# Mutations in a minibinder against an RNA 2',3'-cyclic phosphodiesterase

The target was the RNA 2',3'-cyclic phosphodiesterase of a Candidatus Dojkabacteria bacterium.

Target sequence: MRLFIGIFPPKEVLDDLRDALRRFEKHKRNLKSAPVDQMHITLKYIGSNVSEYSYDVIRKNLMNNQKFLDNPIEVNFQKLQFGFRFDKVPRVLMAQIDNSDSLLDAVNFYHSEIKELKLKDTIRQKGRFSDDFHVTLARLKDTAAKSTAKNIKDFTDKLNGIEIKPFKKNEAYLVESIIRPGKPVVYKKLERLVVSKDLVE

Starting binder sequence: DEARREFRDAFEHFQFIMIDSPGPEAFKMTYTDADLREIFVAYEAMRHGSRAERRAARRVFRKYEDNEEFRLFMGFLSQ

Predicted structure:
């Protein structure tokens, strides 16, 4: 199984993300939009080949956990960005998210919970970009020219007045990422995880 | 050893990012364990190897250099 832990924006925030993506209408033929119901923030990449045994151990530990974060996860959007920091040719349109203490605490919490299980088929180290929070909005189509990537990047860098509501979440999901040849990936929400004892308004 | 595990962990993180990023051709980077070992040995040789070992590593990198996802992964490792 290919597994991660993530949070999913509420509908009003998804509406704002969709509206932000509509600003790219002139580039629409070169962009493949992420399905709105798949827009998420990843907290922990668990592993690409997690066995059914390891999945059952992970699931039971996360569902029976008596440990909670002190606060709900707070998400504040910063800007749109085209490309990751490591990209020479940008391909991914993202809504960038400010590093908050609650986001960093959630990443550290779930990293520790997975690492403490000592499962050989899981990622034991924090990722190189575990503090690079974002929501993926669209991807450059494979047929697009390199000059198109530059044009979209220049357009993205000049955009102003992007308004995406901040939100809080007290829930995360254990998700299976199902790869389908020639199709978008499918995310299957396997378990709902309670993040803190306090309810979110 | 730990260095090999760190490299495999870095590759799995990169794959998670790329699954969110790449289009229908996301499977182009399906590496076998043998491919990953070859790339790991070459990566370590570029950092810590002799002149001969670095030359051999460059030949390995040329084998994959036309693969865009491989170039992105090398960039990811450089960050």
């Amino acid at each position: 199984m290919r597994l991660f832990i993530g949070i999913f924006p509420p509908k009003e925030v998804l509406d704002d993300l969709r509206d932000a993506l509509r600003r790219f209408e002139k580039h629409k033929r070169n962009l493949k939009s992420a399905p709105v119901d798949q827009m998420h923030i990843t907290l922990k990449y668990i592993g690409s080949n997690v066995s059914e045994y390891s999945y059952d151990v992970i699931r039971k530990n996360l569902m029976n956990n008596q440990k909670f974060l002190d606060n709900p996860i707070e998400v504040n959007f910063q800007k749109l960005q085209f490309g990751f920091r490591f990209d020479k040719v940008p391909r991914v349109l993202m809504a960038q998210i400010d590093n908050s203490d609650s986001l960093l605490d959630a990443v550290n919490f779930y990293h520790s919970e997975i690492k403490e299980l000592k499962l050989k088929d899981t990622i034991r180290q924090k990722g190189r970009f575990s503090d690079d929070f974002h929501v993926t909005l669209a991807r450059l189509k494979d047929t697009a020219a390199k000059s198109t990537a530059k044009n979209i990047k220049d357009f993205t860098d000049k955009l102003n007045g992007i308004e995406i509501k901040p939100f809080k979440k007290n829930e995360a999901y254990l998700v299976e990422s199902i790869i389908r040849p020639g199709k978008p990936v499918v995310y299957k929400k396997l378990e709902r995880l309670v993040v803190s004892k306090d309810l979110v308004e | 050893d730990e260095a090999r595990r760190e490299f495999r962990d870095a590759f799995e993180h990169f794959q998670f990012i790329m699954i969110d990023s790449p289009g229908p051709e996301a499977f182009k980077m399906t590496y076998t364990d043998a491919d990953l070992r070859e790339i790991f040995v070459a990566y370590e040789a570029m950092r810590h190897g002799s002149r001969a070992e670095r030359r051999a590593a460059r030949r390995v990198f040329r084998k994959y250099e036309d693969n865009e996802e491989f170039r992105l992964f090398m960039g990811f490792l450089s960050q």

All structures and binding changes described here were predicted by computation, and none was measured.

Trial 1. The binder was altered by F to Y at position 14, in its first helix, where the phenylalanine only grazed target F86. Its predicted grip on the target was thereby loosened. The variant could not be placed on the target with confidence, so its contacts were unknown. The added hydroxyl may have been unwelcome in nonpolar surroundings, and the starting design remained the reference, the design on which the next mutation was built and judged.

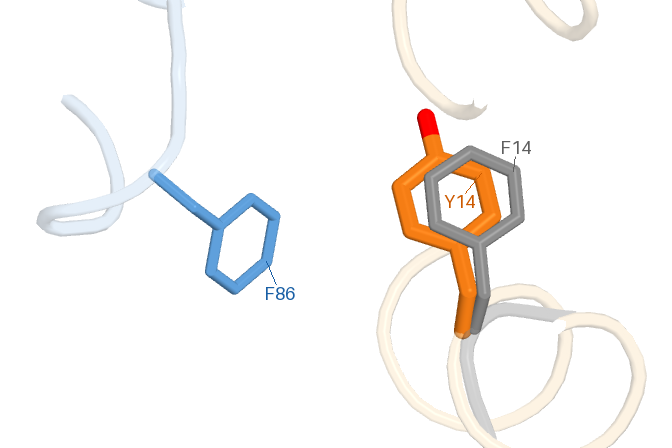
F to Y at binder position 14 beside target F86, with the old side chain gray, the new one orange and target residues blue. These views use one predicted model apiece and draw its polar contacts as dashes; the text follows the consensus of the predictions, so the two can differ.

Trial 2. The mutation was Q to S at position 15, a first-helix residue that had a backbone hydrogen bond with target R2. In this variant, the binder's predicted hold on the target was weaker. Again no reliable pose emerged. Serine favors a helix less than glutamine does, which may have unsettled this stretch, and the mutation was dropped.

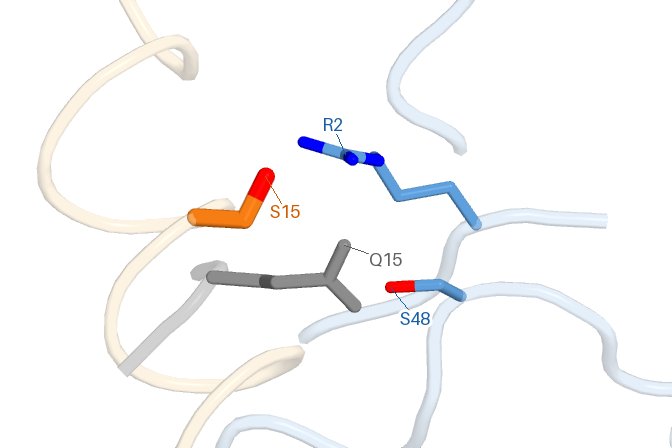
Q to S at binder position 15, with target R2 and S48.

Trial 3. A to V at position 10 replaced a small first-helix residue that lightly brushed target R128. The modelled bond with the target was weaker than in the reference. The variant's placement was uncertain, though a branched valine could plausibly have crowded its neighbors or strained the helix. A10 was retained.

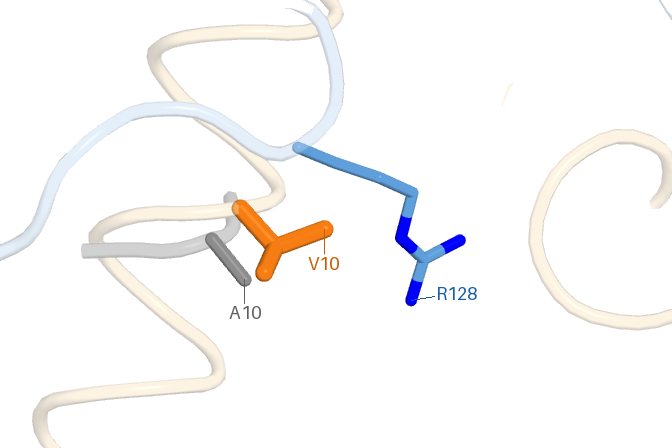
A to V at binder position 10, with target R128.

Trial 4. Two mutations came together in the first helix: H to Q at position 13 and P to L at position 22. H13 had rested against target Y45, I123, K126 and G127, while P22 had scarcely reached target R139. The predicted call on the pair: far better. Q13 kept only the contact with target Y45, and L22 settled against target R91 and V92. Binder F16 and I17 also shifted, gaining target S177 and Y45 respectively while leaving target I123 and F86. Leucine may have supplied a useful nonpolar contact and a more regular helix end, but neither mutation was tested alone. Both were carried into the new reference.

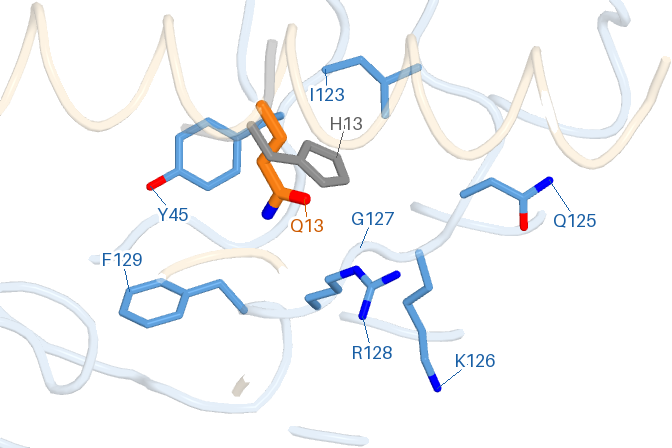
H to Q at binder position 13, with target Y45, I123 and Q125 through F129.

Trial 5. The binder was altered by I to Y at position 17, where the first-helix isoleucine lay among the target's aromatic Y45, F84 and F129. Its predicted grip was thereby greatly loosened. Y17 still met target Y45 and F84 but exchanged F129 for H134. Nearby, binder Q13 lost target Y45, binder F14 lost target F86 and binder F16 lost target S177. The larger ring probably displaced the helix from a site suited to a compact hydrophobic side chain, and I17 stayed.

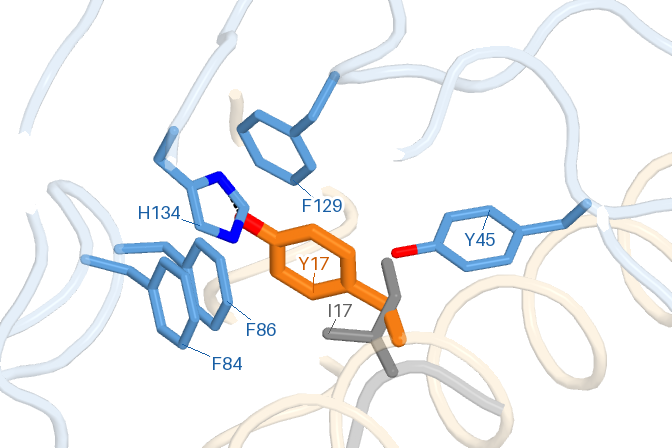
I to Y at binder position 17, with target Y45, F84, F86, F129 and H134.

Trial 6. D to R at position 9 was combined with L to R at position 72. D9, in the first helix, had lain against target I123 and Q125 and hydrogen-bonded to the backbone of target R124 and Q125. L72, in the fourth helix, had leaned on target D87. In this variant, the binder's predicted hold was much weaker, and no dependable pose was found. A short carboxylate is well suited to accepting hydrogen bonds from backbone amides, a role that arginine cannot fill. That was a likely cost, although the trial could not separate the two mutations, and neither was kept.

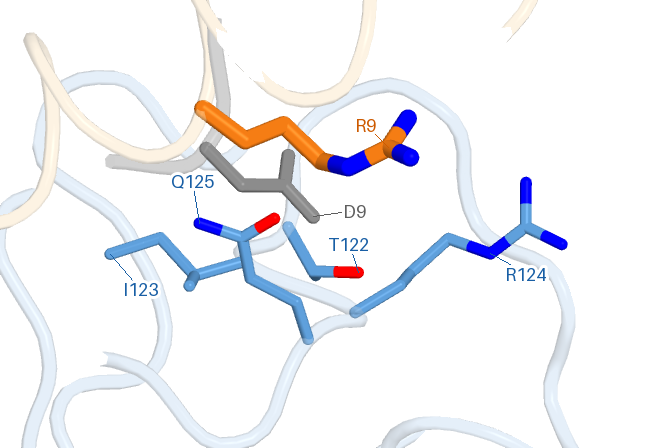
D to R at binder position 9, with target T122, I123, R124 and Q125.

Trial 7. The mutations were S to D at position 21 and M to P at position 29. S21, near the end of the first helix, had touched target F84, whereas M29 sat in the following loop with no lasting target contact. The modelled bond with the target was stronger than in the reference. D21 stayed against target F84 and added a hydrogen bond to target T136 and a backbone hydrogen bond with target R139. P29 remained away from the target. The aspartate may have anchored the helix to these strand residues, and the proline may have stiffened the loop, but their shares were unresolved. The pair became part of the reference.

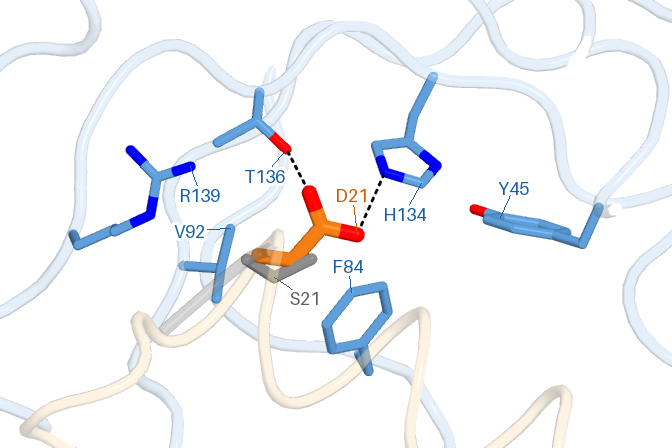
S to D at binder position 21, with target Y45, F84, V92, H134, T136 and R139.

Trial 8. Y to L at position 31 changed a loop residue that had no persistent contact with the target. The predicted call: better. L31 made no such contact either. Elsewhere, binder E25 moved away from the like-charged target D142, and binder E2 lost a hydrogen bond to target Q125. The contacts offered no clear explanation, though an indirect effect on the loop's shape was possible. L31 was carried forward.

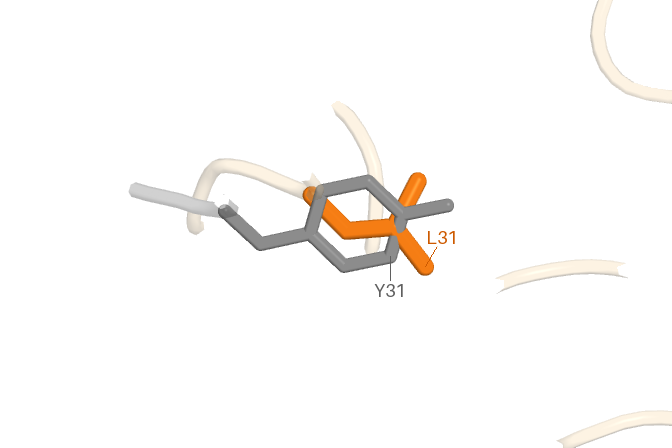
Y to L at binder position 31, with no target residue near enough to be drawn.

Trial 9. The binder was altered by E to L at position 25 and L to R at position 72. E25, in the loop after the first helix, had hydrogen-bonded to the backbone of target G182, and L72 had rested on target D87. The predicted grip was thereby loosened. L25 only skimmed target D142 and G182. R72 formed a salt bridge with target D87 but also came close to the positive target R91, and the salt bridge between binder E68 and that arginine disappeared. The new charge pair, along with new contacts from binder Q79 to target R85, apparently did not repay what was lost. Both mutations were discarded.

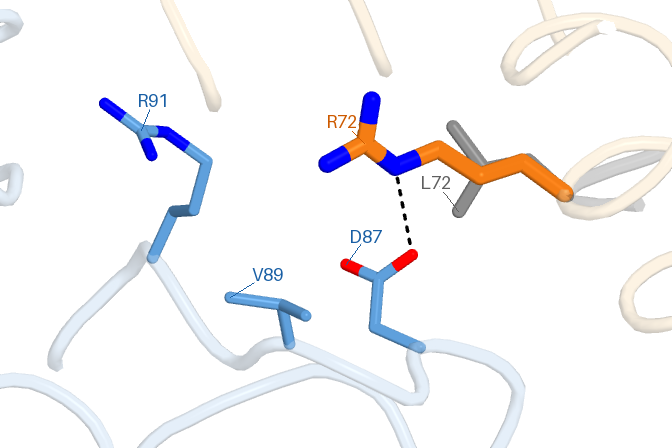
L to R at binder position 72, with target D87, V89 and R91.

Trial 10. E to H at position 25 was paired with E to R at position 68. These removed the glutamate bonded to the backbone of target G182 and the fourth-helix glutamate paired with target R91. In this variant, the binder's predicted hold was weaker. H25 made only glancing contact with target D142, and R68 put a positive charge beside target R91. Repulsion may have contributed, but the loss of the G182 hydrogen bond, shared with trial 9, was also a plausible cause. The reference was unchanged.

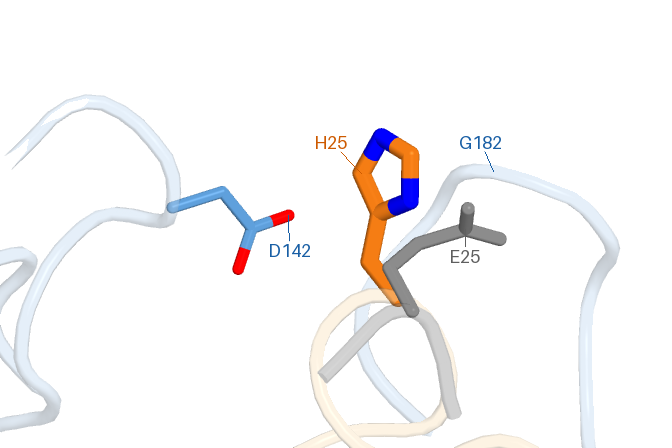
E to H at binder position 25, with target D142 and G182.

Trial 11. Both mutations fell in the fourth helix: E to K at position 68 and F to Y at position 76. E68 had formed the salt bridge with target R91, and F76 had lain against target F86 and F129. The modelled bond was about as strong as in the reference. K68 had no stable target contact, while Y76 kept target F86, left F129 and gained a backbone hydrogen bond with target R128. Hydrogen bonds also appeared from binder E12 to target S48 and between binder A26 and target R91. Either the salt bridge mattered little or these gains offset its loss. The pair was not adopted.

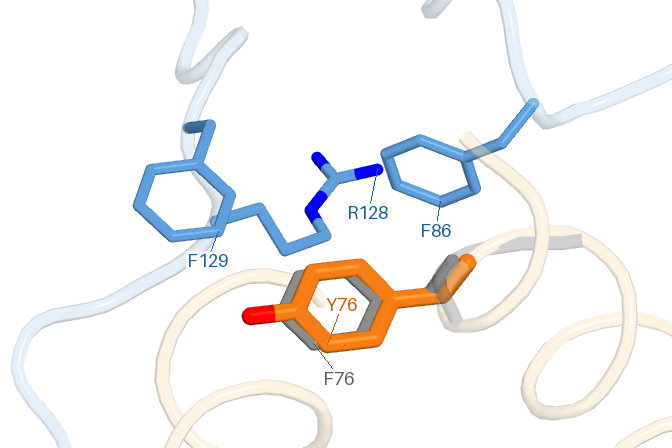
F to Y at binder position 76, with target F86, R128 and F129.

Trial 12. F to T at position 16 replaced a first-helix ring nestled among target R2, L3, F4, Y45, G47, S48 and S177. The predicted call: far worse. T16 reached only target Y45. Binder Q13 also lost that tyrosine, and binder D20 lost its hydrogen bonds to target S177 and Y187. The small, polar threonine probably left the pocket unfilled and the neighboring residues less well seated. F16 was retained.

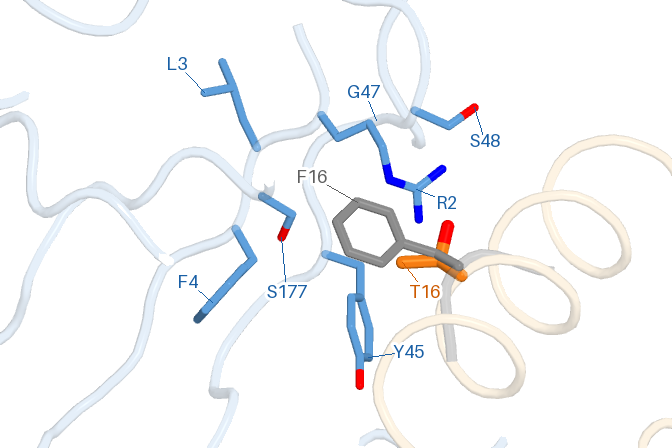
F to T at binder position 16, with target R2, L3, F4, Y45, G47, S48 and S177.

Trial 13. The binder was altered by F to I at position 16 and I to K at position 19, both in the first helix. F16 had occupied the pocket just described, and I19 had contacted target I179. The predicted grip was thereby greatly loosened, and the variant had no trustworthy pose. Together with trial 12, this suggested that smaller, branched residues could not stand in for the ring. A charged lysine facing target I179 could also have been responsible, however. Neither mutation was kept.

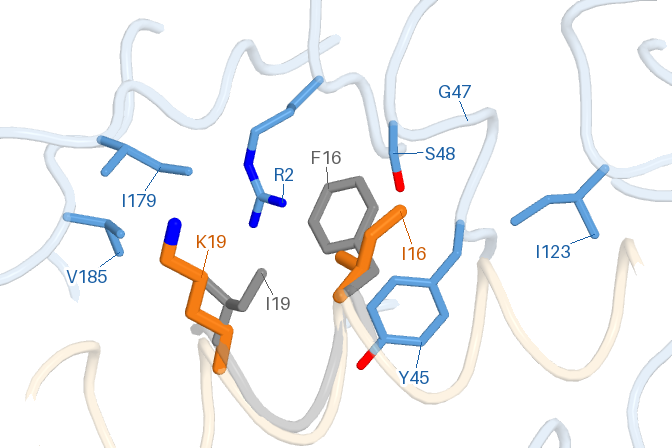
F to I at binder position 16 and I to K at position 19, laid onto the earlier design's pose, with target R2, Y45, G47, S48, I123, I179 and V185.

Trial 14. The mutation was R to N at position 5, early in the first helix, where the arginine lay against the like-charged target R124. In this variant, the binder's predicted hold was essentially unchanged. N5 had no consistent target contact. Relief of repulsion may have balanced the lost packing, or the position may simply have contributed little. The reference kept R5.

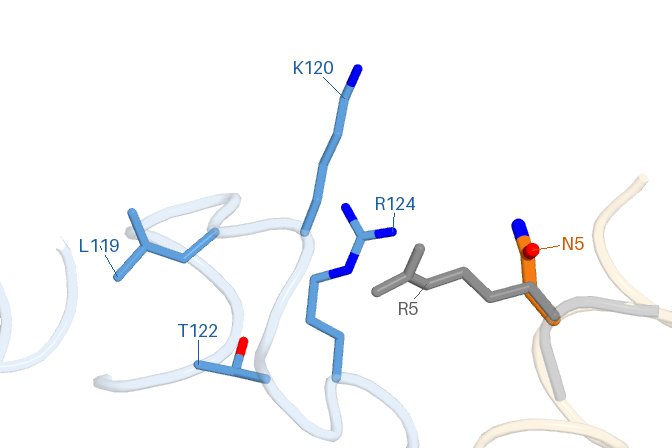
R to N at binder position 5, with target L119, K120, T122 and R124.

Trial 15. D to R at position 9 was combined with R to D at position 47. D9 had hydrogen-bonded to the backbone of target R124 and Q125, and R47, in the second helix, had sat near the like-charged target R128. The modelled bond was much weaker than in the reference. R9 still touched target Q125 but gave up the original hydrogen bonds for one to the backbone of target K120, and D47 found no steady partner. Arginine at position 9 had now accompanied a large predicted loss alongside two different mutations, which pointed to the importance of D9 without isolating it. Both mutations were rejected.

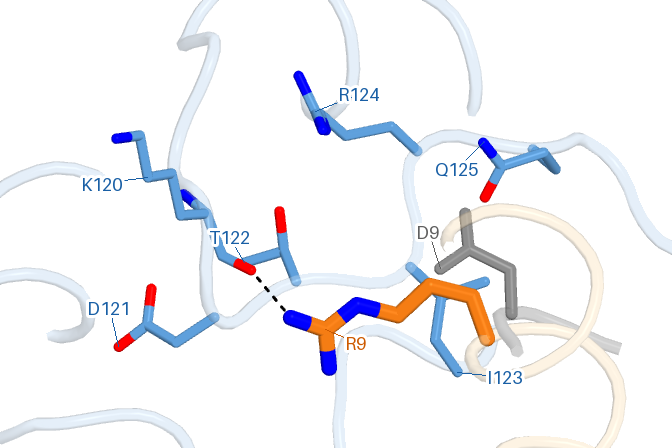
D to R at binder position 9, with target K120 through Q125.

The best design overall was the one from trial 8. It carried H to Q at position 13, S to D at position 21, P to L at position 22, M to P at position 29 and Y to L at position 31. Its interface was modelled with confidence, and it was predicted to bind far better than the starting design.

Final binder sequence: DEARREFRDAFEQFQFIMIDDLGPEAFKPTLTDADLREIFVAYEAMRHGSRAERRAARRVFRKYEDNEEFRLFMGFLSQ

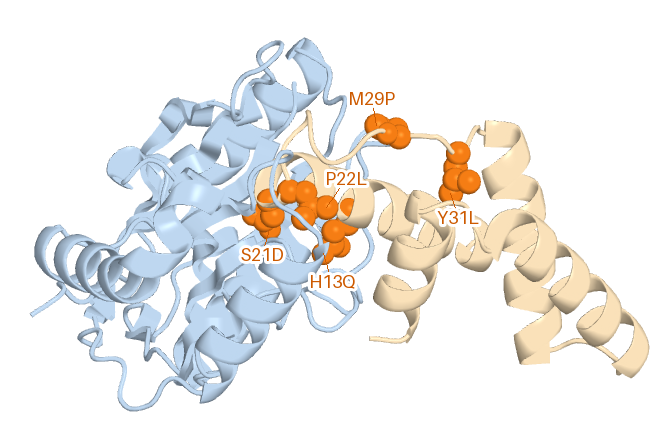
The whole final complex, with the target pale blue, the binder pale orange and the side chains that differ from the start shown as orange spheres.

The predictions favored an interface carried mainly by the binder's first helix. At its center were an aromatic ring at position 16, in the pocket around target F4 and Y45, and a compact hydrophobic residue at position 17, against target Y45, F84 and F129. Single mutations gave the clearest evidence for these two. Binder I19 and L22 extended the nonpolar contact to target I179 and V92, and binder Q13 lay on target Y45.

Around that center, the favored designs used acidic residues as hydrogen-bond partners. Binder D9 met the backbone of target R124 and Q125, and binder E25 met that of target G182. Binder D20 engaged target R2, S177 and Y187, and binder D21 bonded to target H134 and T136 in the final model. Support for these was less direct, since D20 was never mutated and the others changed only in pairs. Positions 5, 68 and 76 appeared more tolerant, while leucine at position 31 helped without touching the target.

The predictions argued against shrinking F16, putting tyrosine at position 17, placing arginine at position 9 or giving up E25. In the starting design, even the modest changes tried at positions 10, 14 and 15 were disfavored, so a light contact was no assurance that a position was free to vary.